# Side-chain recognition between an antibody Fv and NapD

The target was the chaperone NapD from *Aggregatibacter actinomycetemcomitans*.

Target sequence: MNKTDILTMEDAKDWHIVGLVVQGKPQKIPVIRTALLAIPHTEIPTFDENIGKIVAVMQSHDPHVLLKNMESVKEIDGVITVSLIYHQQDEQPE

Starting Fv, with heavy (H:) and light (L:) chains each numbered sequentially: VH: QVQLVQSGAEVKKPGASVKVSCKASGYRFFLYPIHWVRQAPGQGLEWMGYIFAFLDETKYNEKFKGKATMTSDTSASTAYMELSSLRSDDTAVYYCARNGRRYLALAYWGQGTTVTVSS VL: DIVMTQSPSTLSASVGDRVTITCKASQSIDKFLAWYQQKPGKAPKLLISDASRLQSGVPSRFSGSGSGTEFTLTISSLQPDDFATYFCQQDYTSPFTFGQGTKLEIK

The predicted pose of the binder on its target:
Amino acid sequence: MNKTDILTMEDAKDWHIVGLVVQGKPQKIPVIRTALLAIPHTEIPTFDENIGKIVAVMQSHDPHVLLKNMESVKEIDGVITVSLIYHQQDEQPE
Amino acid sequence: QVQLVQSGAEVKKPGASVKVSCKASGYRFFLYPIHWVRQAPGQGLEWMGYIFAFLDETKYNEKFKGKATMTSDTSASTAYMELSSLRSDDTAVYYCARNGRRYLALAYWGQGTTVTVSS
Amino acid sequence: DIVMTQSPSTLSASVGDRVTITCKASQSIDKFLAWYQQKPGKAPKLLISDASRLQSGVPSRFSGSGSGTEFTLTISSLQPDDFATYFCQQDYTSPFTFGQGTKLEIK
Repeated sequence: MNKTDILTMEDAKDWHIVGLVVQGKPQKIPVIRTALLAIPHTEIPTFDENIGKIVAVMQSHDPHVLLKNMESVKEIDGVITVSLIYHQQDEQPE
Repeated sequence: QVQLVQSGAEVKKPGASVKVSCKASGYRFFLYPIHWVRQAPGQGLEWMGYIFAFLDETKYNEKFKGKATMTSDTSASTAYMELSSLRSDDTAVYYCARNGRRYLALAYWGQGTTVTVSS
Repeated sequence: DIVMTQSPSTLSASVGDRVTITCKASQSIDKFLAWYQQKPGKAPKLLISDASRLQSGVPSRFSGSGSGTEFTLTISSLQPDDFATYFCQQDYTSPFTFGQGTKLEIK
């Protein structure tokens, strides 16, 4: 099934944003980026291939889906560590 | 749709400072860096740095450290760049820009702010 | 810093010509190269990201290729609207440096 489109993720009440720093082998950064972008609602605002660092942003209205997606990052070929550096539950006016 | 709207043209004397603003709309401002790019008259493009509120991170091209100060106001969805101790060779168009969702290339550009420094 | 060198600096061509602009990086940047078009008085416009990824709304006569240190932008059949200056930029590591530009003049 397609992801649930909460009309817009920015307009959803009680949706979650997490920020991850993904450390991986520098030569694997292209592979890791491709795998990350296959995860729903995942974006890569910046990365630095020289030091093997990727900043990823993941969002979901469902915190259980978000946790499952975060855990899947650890299984990506070339990933060394995954650090949760940000978590925000975002409420928006109705 | 993503839009970046910059403050208007400025004319300054040497030694003054100027603060250029870049107001973003159409996306969650704090989730992406805002880059600053300079273009002197008749010249090419120079990447100056970015500010990224999400990580509380500012990254400068070493060439512009001490000249440029980048700040932001997330509640106003606005990035700022202040240029200090202006000289005539600071005369340029200054652009703000944002990268795409899946790549670092600069997909969205402000209209540019012309800063003219003349005695 | 990674130096990006474009060639030629100026290119004169006729409508309908196939033109190629080259960008060389001083070290490998994998595929992390962008191409921009800029017309006088306007902000640059992104044409191609990641060496070969054509942006939405950009005509299919534009294409990019290359990896490592050498990259090309090709316009398969030059149109009057293509008169502009073209810049490459590496986005592999900061500072994200630009090439010096190639001015495309239509004969």

Every structure and outcome here reflects a computed prediction of the interface rather than a laboratory measurement.

## 1. H:p.Tyr103Trp

The first edit enlarged H:Tyr103, a CDR-H3 residue that only grazed NapD Arg33, to tryptophan. Predicted affinity was lower than for the starting sequence, which remained the working design. The mutant could not be placed on the target with confidence. Possibly the larger ring system was hard to accommodate at this edge of the site.

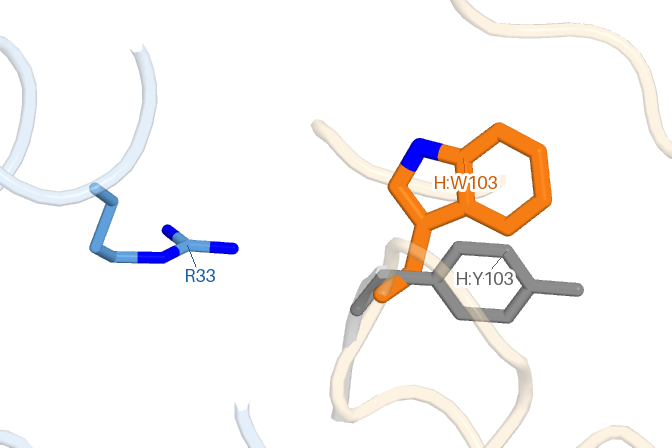
H:p.Tyr103Trp laid onto the earlier pose near NapD Arg33, with the old side chain in gray, the new one in orange and target residues in blue. The close-ups each come from a single predicted structure, whose polar contacts are dashed; the description keeps to bonds found in a majority of the models.

## 2. H:p.Tyr32Phe

In CDR-H1, H:Tyr32 hydrogen-bonded to NapD Glu43 and rested against NapD Pro45. Phenylalanine kept its ring and removed its hydroxyl. This mutant had lower predicted affinity, and no reliable binding mode emerged. Since only the hydroxyl differed, its bond to the target carboxylate probably helped hold the complex together.

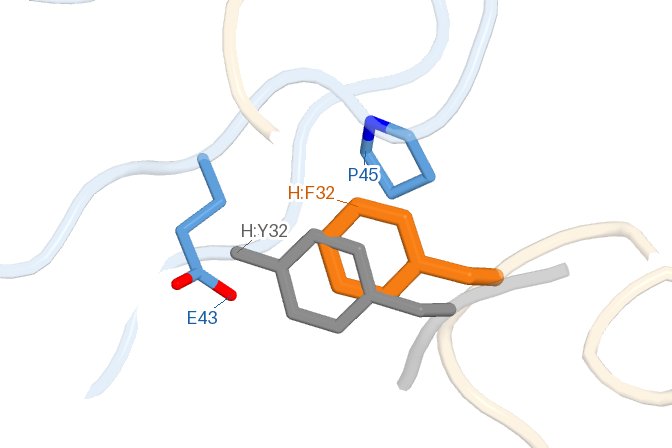
H:p.Tyr32Phe beside NapD Glu43 and Pro45.

## 3. H:p.Asn99Asp

H:Asn99 in CDR-H3, which hydrogen-bonded to the backbone of NapD Pro45, became aspartate. Predicted affinity fell, and the modelled arrangement became uncertain. Aspartate has nearly the shape of asparagine, but when charged it cannot donate a hydrogen bond. Placing that charge near a backbone carbonyl and a nonpolar proline ring was probably costly.

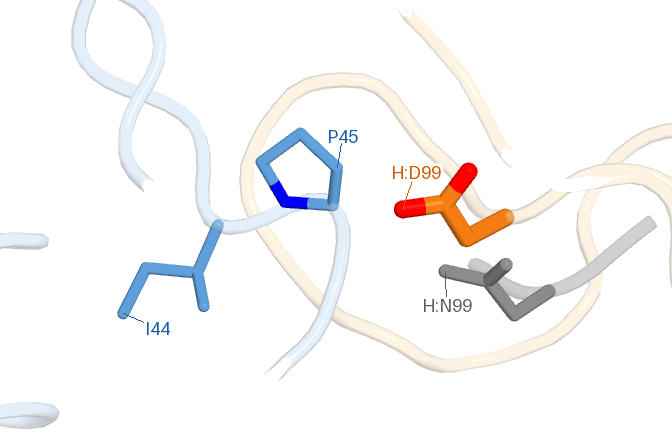
H:p.Asn99Asp with NapD Ile44 and Pro45.

## 4. H:p.Asn99Tyr

The same asparagine, with its bond to the NapD Pro45 backbone, was next exchanged for tyrosine. The result was lower predicted affinity than in the working design. No dependable pose was available to inspect, but a large aromatic ring may have crowded a space that held a short amide.

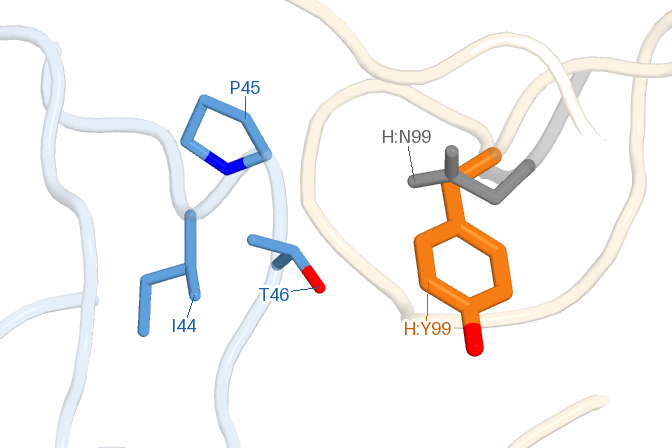
H:p.Asn99Tyr alongside NapD Ile44, Pro45 and Thr46.

## 5. H:p.Phe30Leu

Leucine replaced H:Phe30, a CDR-H1 residue that lay against NapD Tyr86. The mutant came out lower in predicted affinity and lacked a well-defined position on the target. Both side chains are hydrophobic, so the reach or flat aromatic surface of phenylalanine may have been what suited the target's tyrosine.

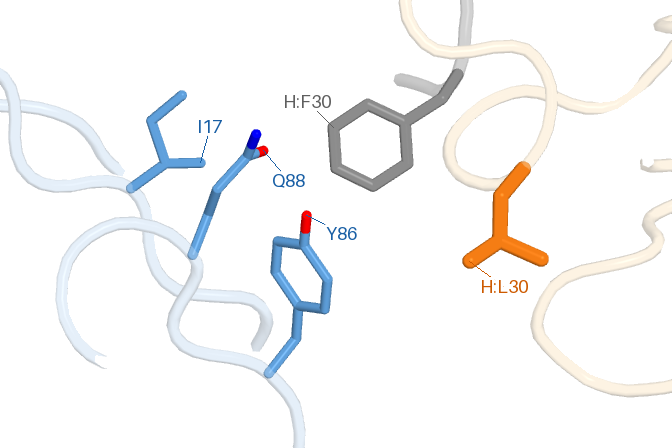
H:p.Phe30Leu near NapD Ile17, Tyr86 and Gln88.

## 6. L:p.Asp30Leu

L:Asp30 in CDR-L1 held a negative charge close to that of NapD Glu49, and this edit substituted neutral leucine. Predicted affinity was essentially unchanged, so the aspartate stayed. The leucine made only glancing contact with NapD Glu49. The original repulsion may have been mild, as it often is where water can screen the charges.

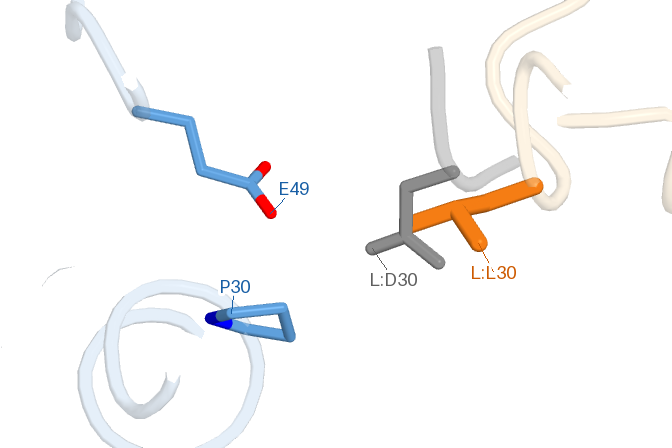
L:p.Asp30Leu with NapD Pro30 and Glu49.

## 7. H:p.Asn99Val

Valine took the place of H:Asn99, removing the amide that bonded to the NapD Pro45 backbone. Predicted affinity was higher, and this mutant became the working design.

The valine packed against that proline. Elsewhere, H:Tyr50 gained a hydrogen bond to NapD Thr46, and L:Asp91 gained a salt bridge and a backbone hydrogen bond with NapD Arg33, while H:Arg102 lost contact with NapD Leu37. Together with the aspartate and tyrosine mutants, this suggested that a compact nonpolar residue fitted best and let the neighbouring loops settle differently.

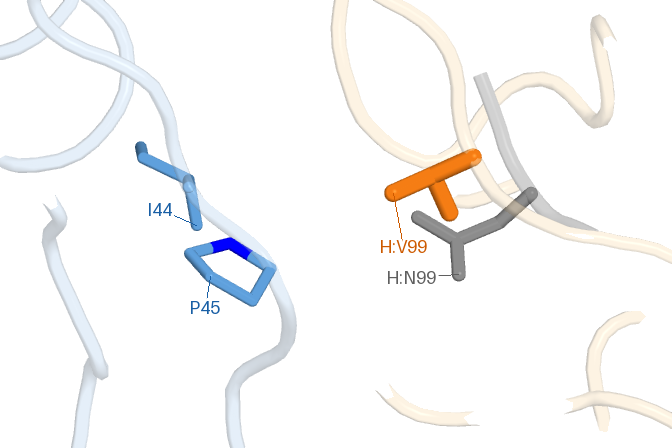
H:p.Asn99Val beside NapD Ile44 and Pro45.

## 8. L:p.Lys31Tyr

L:Lys31 of CDR-L1, which just brushed NapD Thr34, was changed to tyrosine. The edit lowered predicted affinity and was set aside. The complex was no longer modelled with confidence, an effect that the lysine's faint contact did not explain.

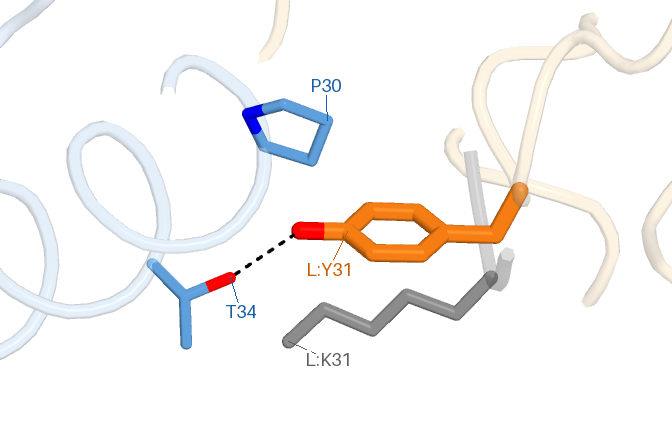
L:p.Lys31Tyr near NapD Pro30 and Thr34.

## 9. H:p.Tyr103Ser

In the working design, H:Tyr103 lay in light contact with NapD Leu37. It was shortened to serine. Predicted affinity was much higher, and the edit was carried forward alongside H:Val99.

Serine touched NapD Leu37 just as lightly, so direct contacts did not account for the gain. With tryptophan disfavored earlier, a plausible reading was that bulk at this position hindered the seating of CDR-H3.

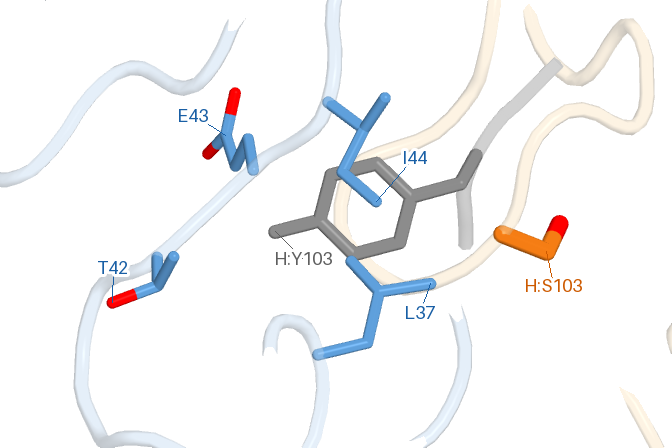
H:p.Tyr103Ser with NapD Leu37, Thr42, Glu43 and Ile44.

## 10. H:p.Arg28Tyr

H:Arg28 in CDR-H1 packed against the target's Ile17, hydrogen-bonded to its Gln88 and formed a salt bridge with its Asp90. With tyrosine in its place, predicted affinity stayed about level, and arginine was retained. The ring lay against NapD Ile17 and Gln88 without either polar bond. Those bonds may have contributed little, or the new packing may have offset their loss.

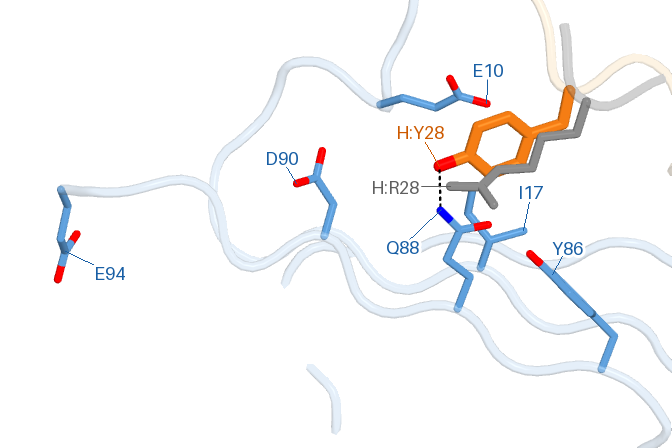
H:p.Arg28Tyr among NapD residues including Ile17, Gln88 and Asp90.

## 11. H:p.Phe54Ser

The ring of H:Phe54 in CDR-H2 sat on the NapD strand residues Ile85 and Tyr86. Exchanging it for serine gave a much lower predicted affinity, and the mutant had no convincing pose. A small polar side chain could hardly cover the same hydrophobic surface, which suggested that the phenylalanine served as an anchor.

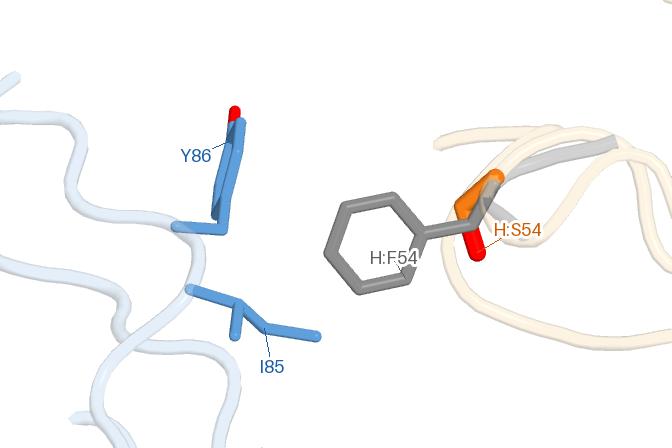
H:p.Phe54Ser laid onto the earlier pose beside NapD Ile85 and Tyr86.

## 12. H:p.Arg101Ser

Serine was also substituted for H:Arg101 in CDR-H3, which leaned on NapD Glu43 and formed a salt bridge with it. Little changed in predicted affinity, and the working design stood. Serine still touched the glutamate but offered no countercharge. The ion pair was apparently dispensable, perhaps because its attraction barely repaid the cost of displacing water and fixing a flexible side chain.

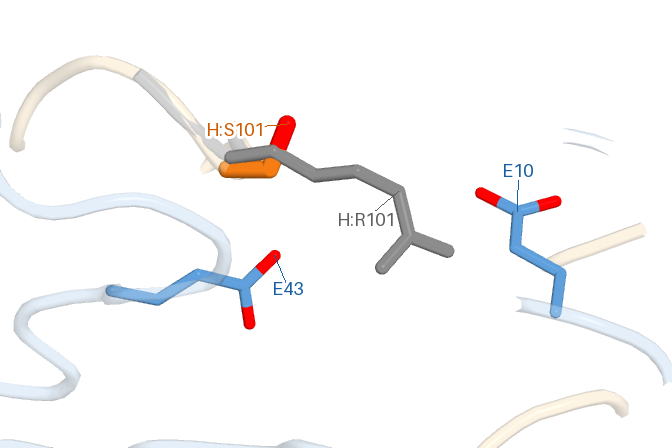
H:p.Arg101Ser with NapD Glu10 and Glu43.

## 13. L:p.Pro95Ser

L:Pro95 in CDR-L3 had no persistent contact with the target and was replaced by serine. Predicted affinity rose, and the edit joined the working design.

The serine made no lasting contact either, but its neighbours changed theirs. L:Tyr92 gained a backbone hydrogen bond to NapD Arg33, and L:Ser94 packed against NapD Phe47 and bonded to its backbone. Lost were the salt bridge from H:Lys59 to NapD Asp48, the hydrogen bond from L:Thr93 to NapD Glu49, and the packing of L:Phe96 against NapD Phe47. Releasing proline's backbone constraint probably allowed the loop a better fit.

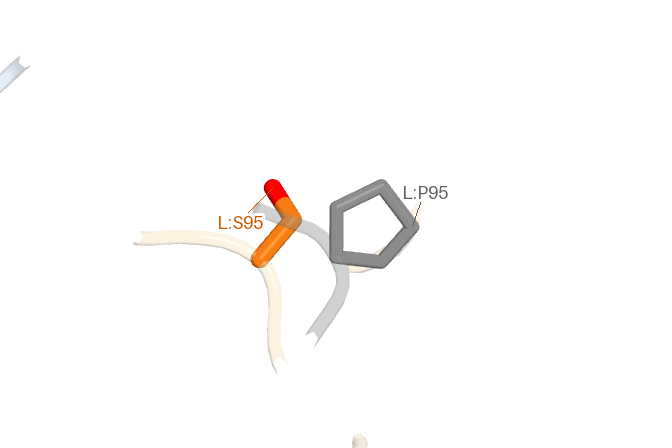
L:p.Pro95Ser, with no NapD residue close enough to be drawn.

## 14. H:p.Leu104Thr

H:Leu104 in CDR-H3, nestled against NapD Arg33, Ile44 and Phe47, became the smaller, more polar threonine. The mutant roughly matched the working design in predicted affinity and was not adopted.

Threonine kept the packing with NapD Ile44 and Phe47 and hydrogen-bonded to NapD Arg33. However, H:Tyr50 no longer packed against NapD Thr46, and salt bridges disappeared between H:Arg98 and NapD Glu43 and between L:Asp91 and NapD Arg33. The gain and losses may have cancelled.

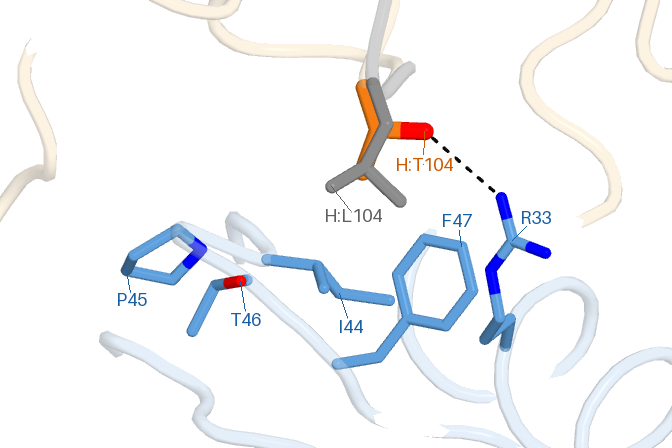
H:p.Leu104Thr with NapD Arg33 and Ile44 through Phe47.

## 15. H:p.Leu104Tyr

The same leucine, in contact with NapD Arg33, Ile44 and Phe47, was then enlarged to tyrosine. Predicted affinity hardly moved, and leucine stayed. The ring lay along NapD Pro45, Thr46 and Phe47, and the residue hydrogen-bonded to that threonine, while H:Glu57 lost its salt bridge with NapD Lys53. This position seemed to accept different sizes by trading one set of contacts for another.

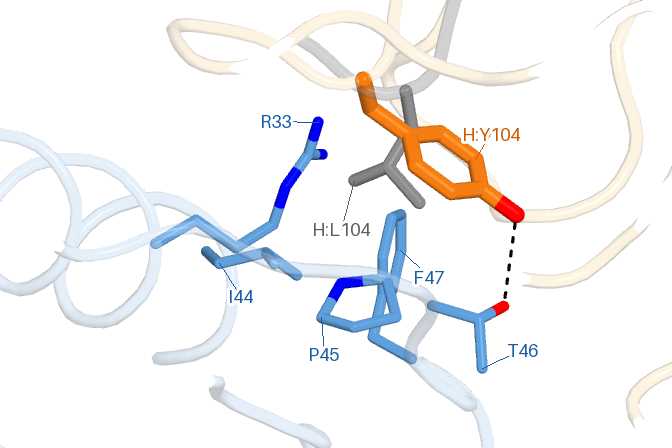
H:p.Leu104Tyr beside NapD Arg33 and Ile44 through Phe47.

## 16. L:p.Thr93Leu

L:Thr93 in CDR-L3, which rested against NapD Glu49, was changed to leucine. There was no appreciable difference in predicted affinity, so the edit was not kept. Leucine touched the same glutamate, whose charged surface probably offered little reward for extra hydrocarbon.

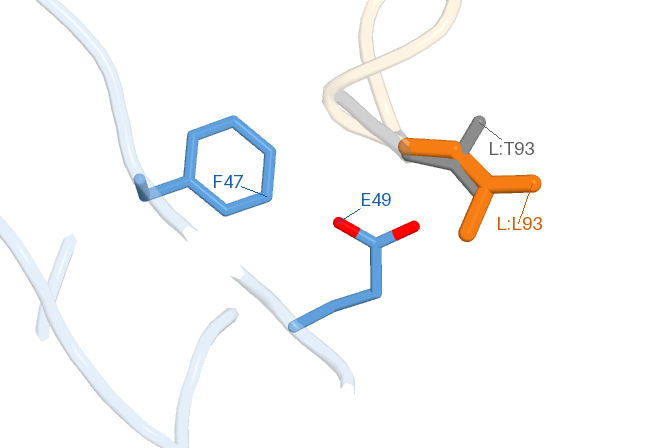
L:p.Thr93Leu near NapD Phe47 and Glu49.

## The final design and what NapD favored

The best design combined H:p.Asn99Val/H:p.Tyr103Ser/L:p.Pro95Ser. Its predicted affinity was much higher than that of the starting Fv, and its interface was modelled with confidence.

Final sequence: VH: QVQLVQSGAEVKKPGASVKVSCKASGYRFFLYPIHWVRQAPGQGLEWMGYIFAFLDETKYNEKFKGKATMTSDTSASTAYMELSSLRSDDTAVYYCARVGRRSLALAYWGQGTTVTVSS VL: DIVMTQSPSTLSASVGDRVTITCKASQSIDKFLAWYQQKPGKAPKLLISDASRLQSGVPSRFSGSGSGTEFTLTISSLQPDDFATYFCQQDYTSSFTFGQGTKLEIK

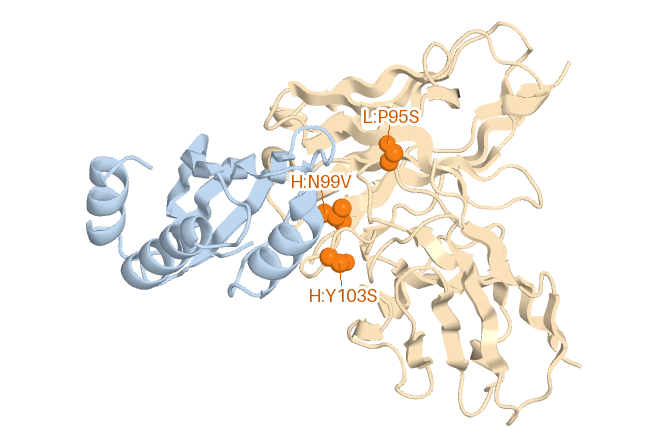
The final complex, with NapD in pale blue, the Fv in pale orange and the side chains of H:Val99, H:Ser103 and L:Ser95 as orange spheres.

The predictions favored aromatic cover for the NapD strands, with H:Phe30 against the target's Tyr86 and, above all, H:Phe54 against its Ile85 and Tyr86. Along the NapD loop from Glu43 to Phe47, they favored a hydroxyl-bearing ring at H:32 and a compact nonpolar residue at H:99. Small serine was preferred at H:103, and serine over proline at L:95, both probably through loop fit. H:Tyr50, H:Phe52 and L:Ser94 also met that target loop, while L:Phe32, L:Asp91 and L:Tyr92 engaged the helix at NapD Arg33, although none of these was edited.

Predicted affinity tolerated the substitutions made at H:28, H:101, H:104, L:30 and L:93, even where salt bridges were lost. The changes to avoid, by these predictions, were removing the rings at H:30 and H:54 or the hydroxyl at H:32, putting negative charge or bulk at H:99, enlarging H:103, and replacing L:Lys31 with tyrosine.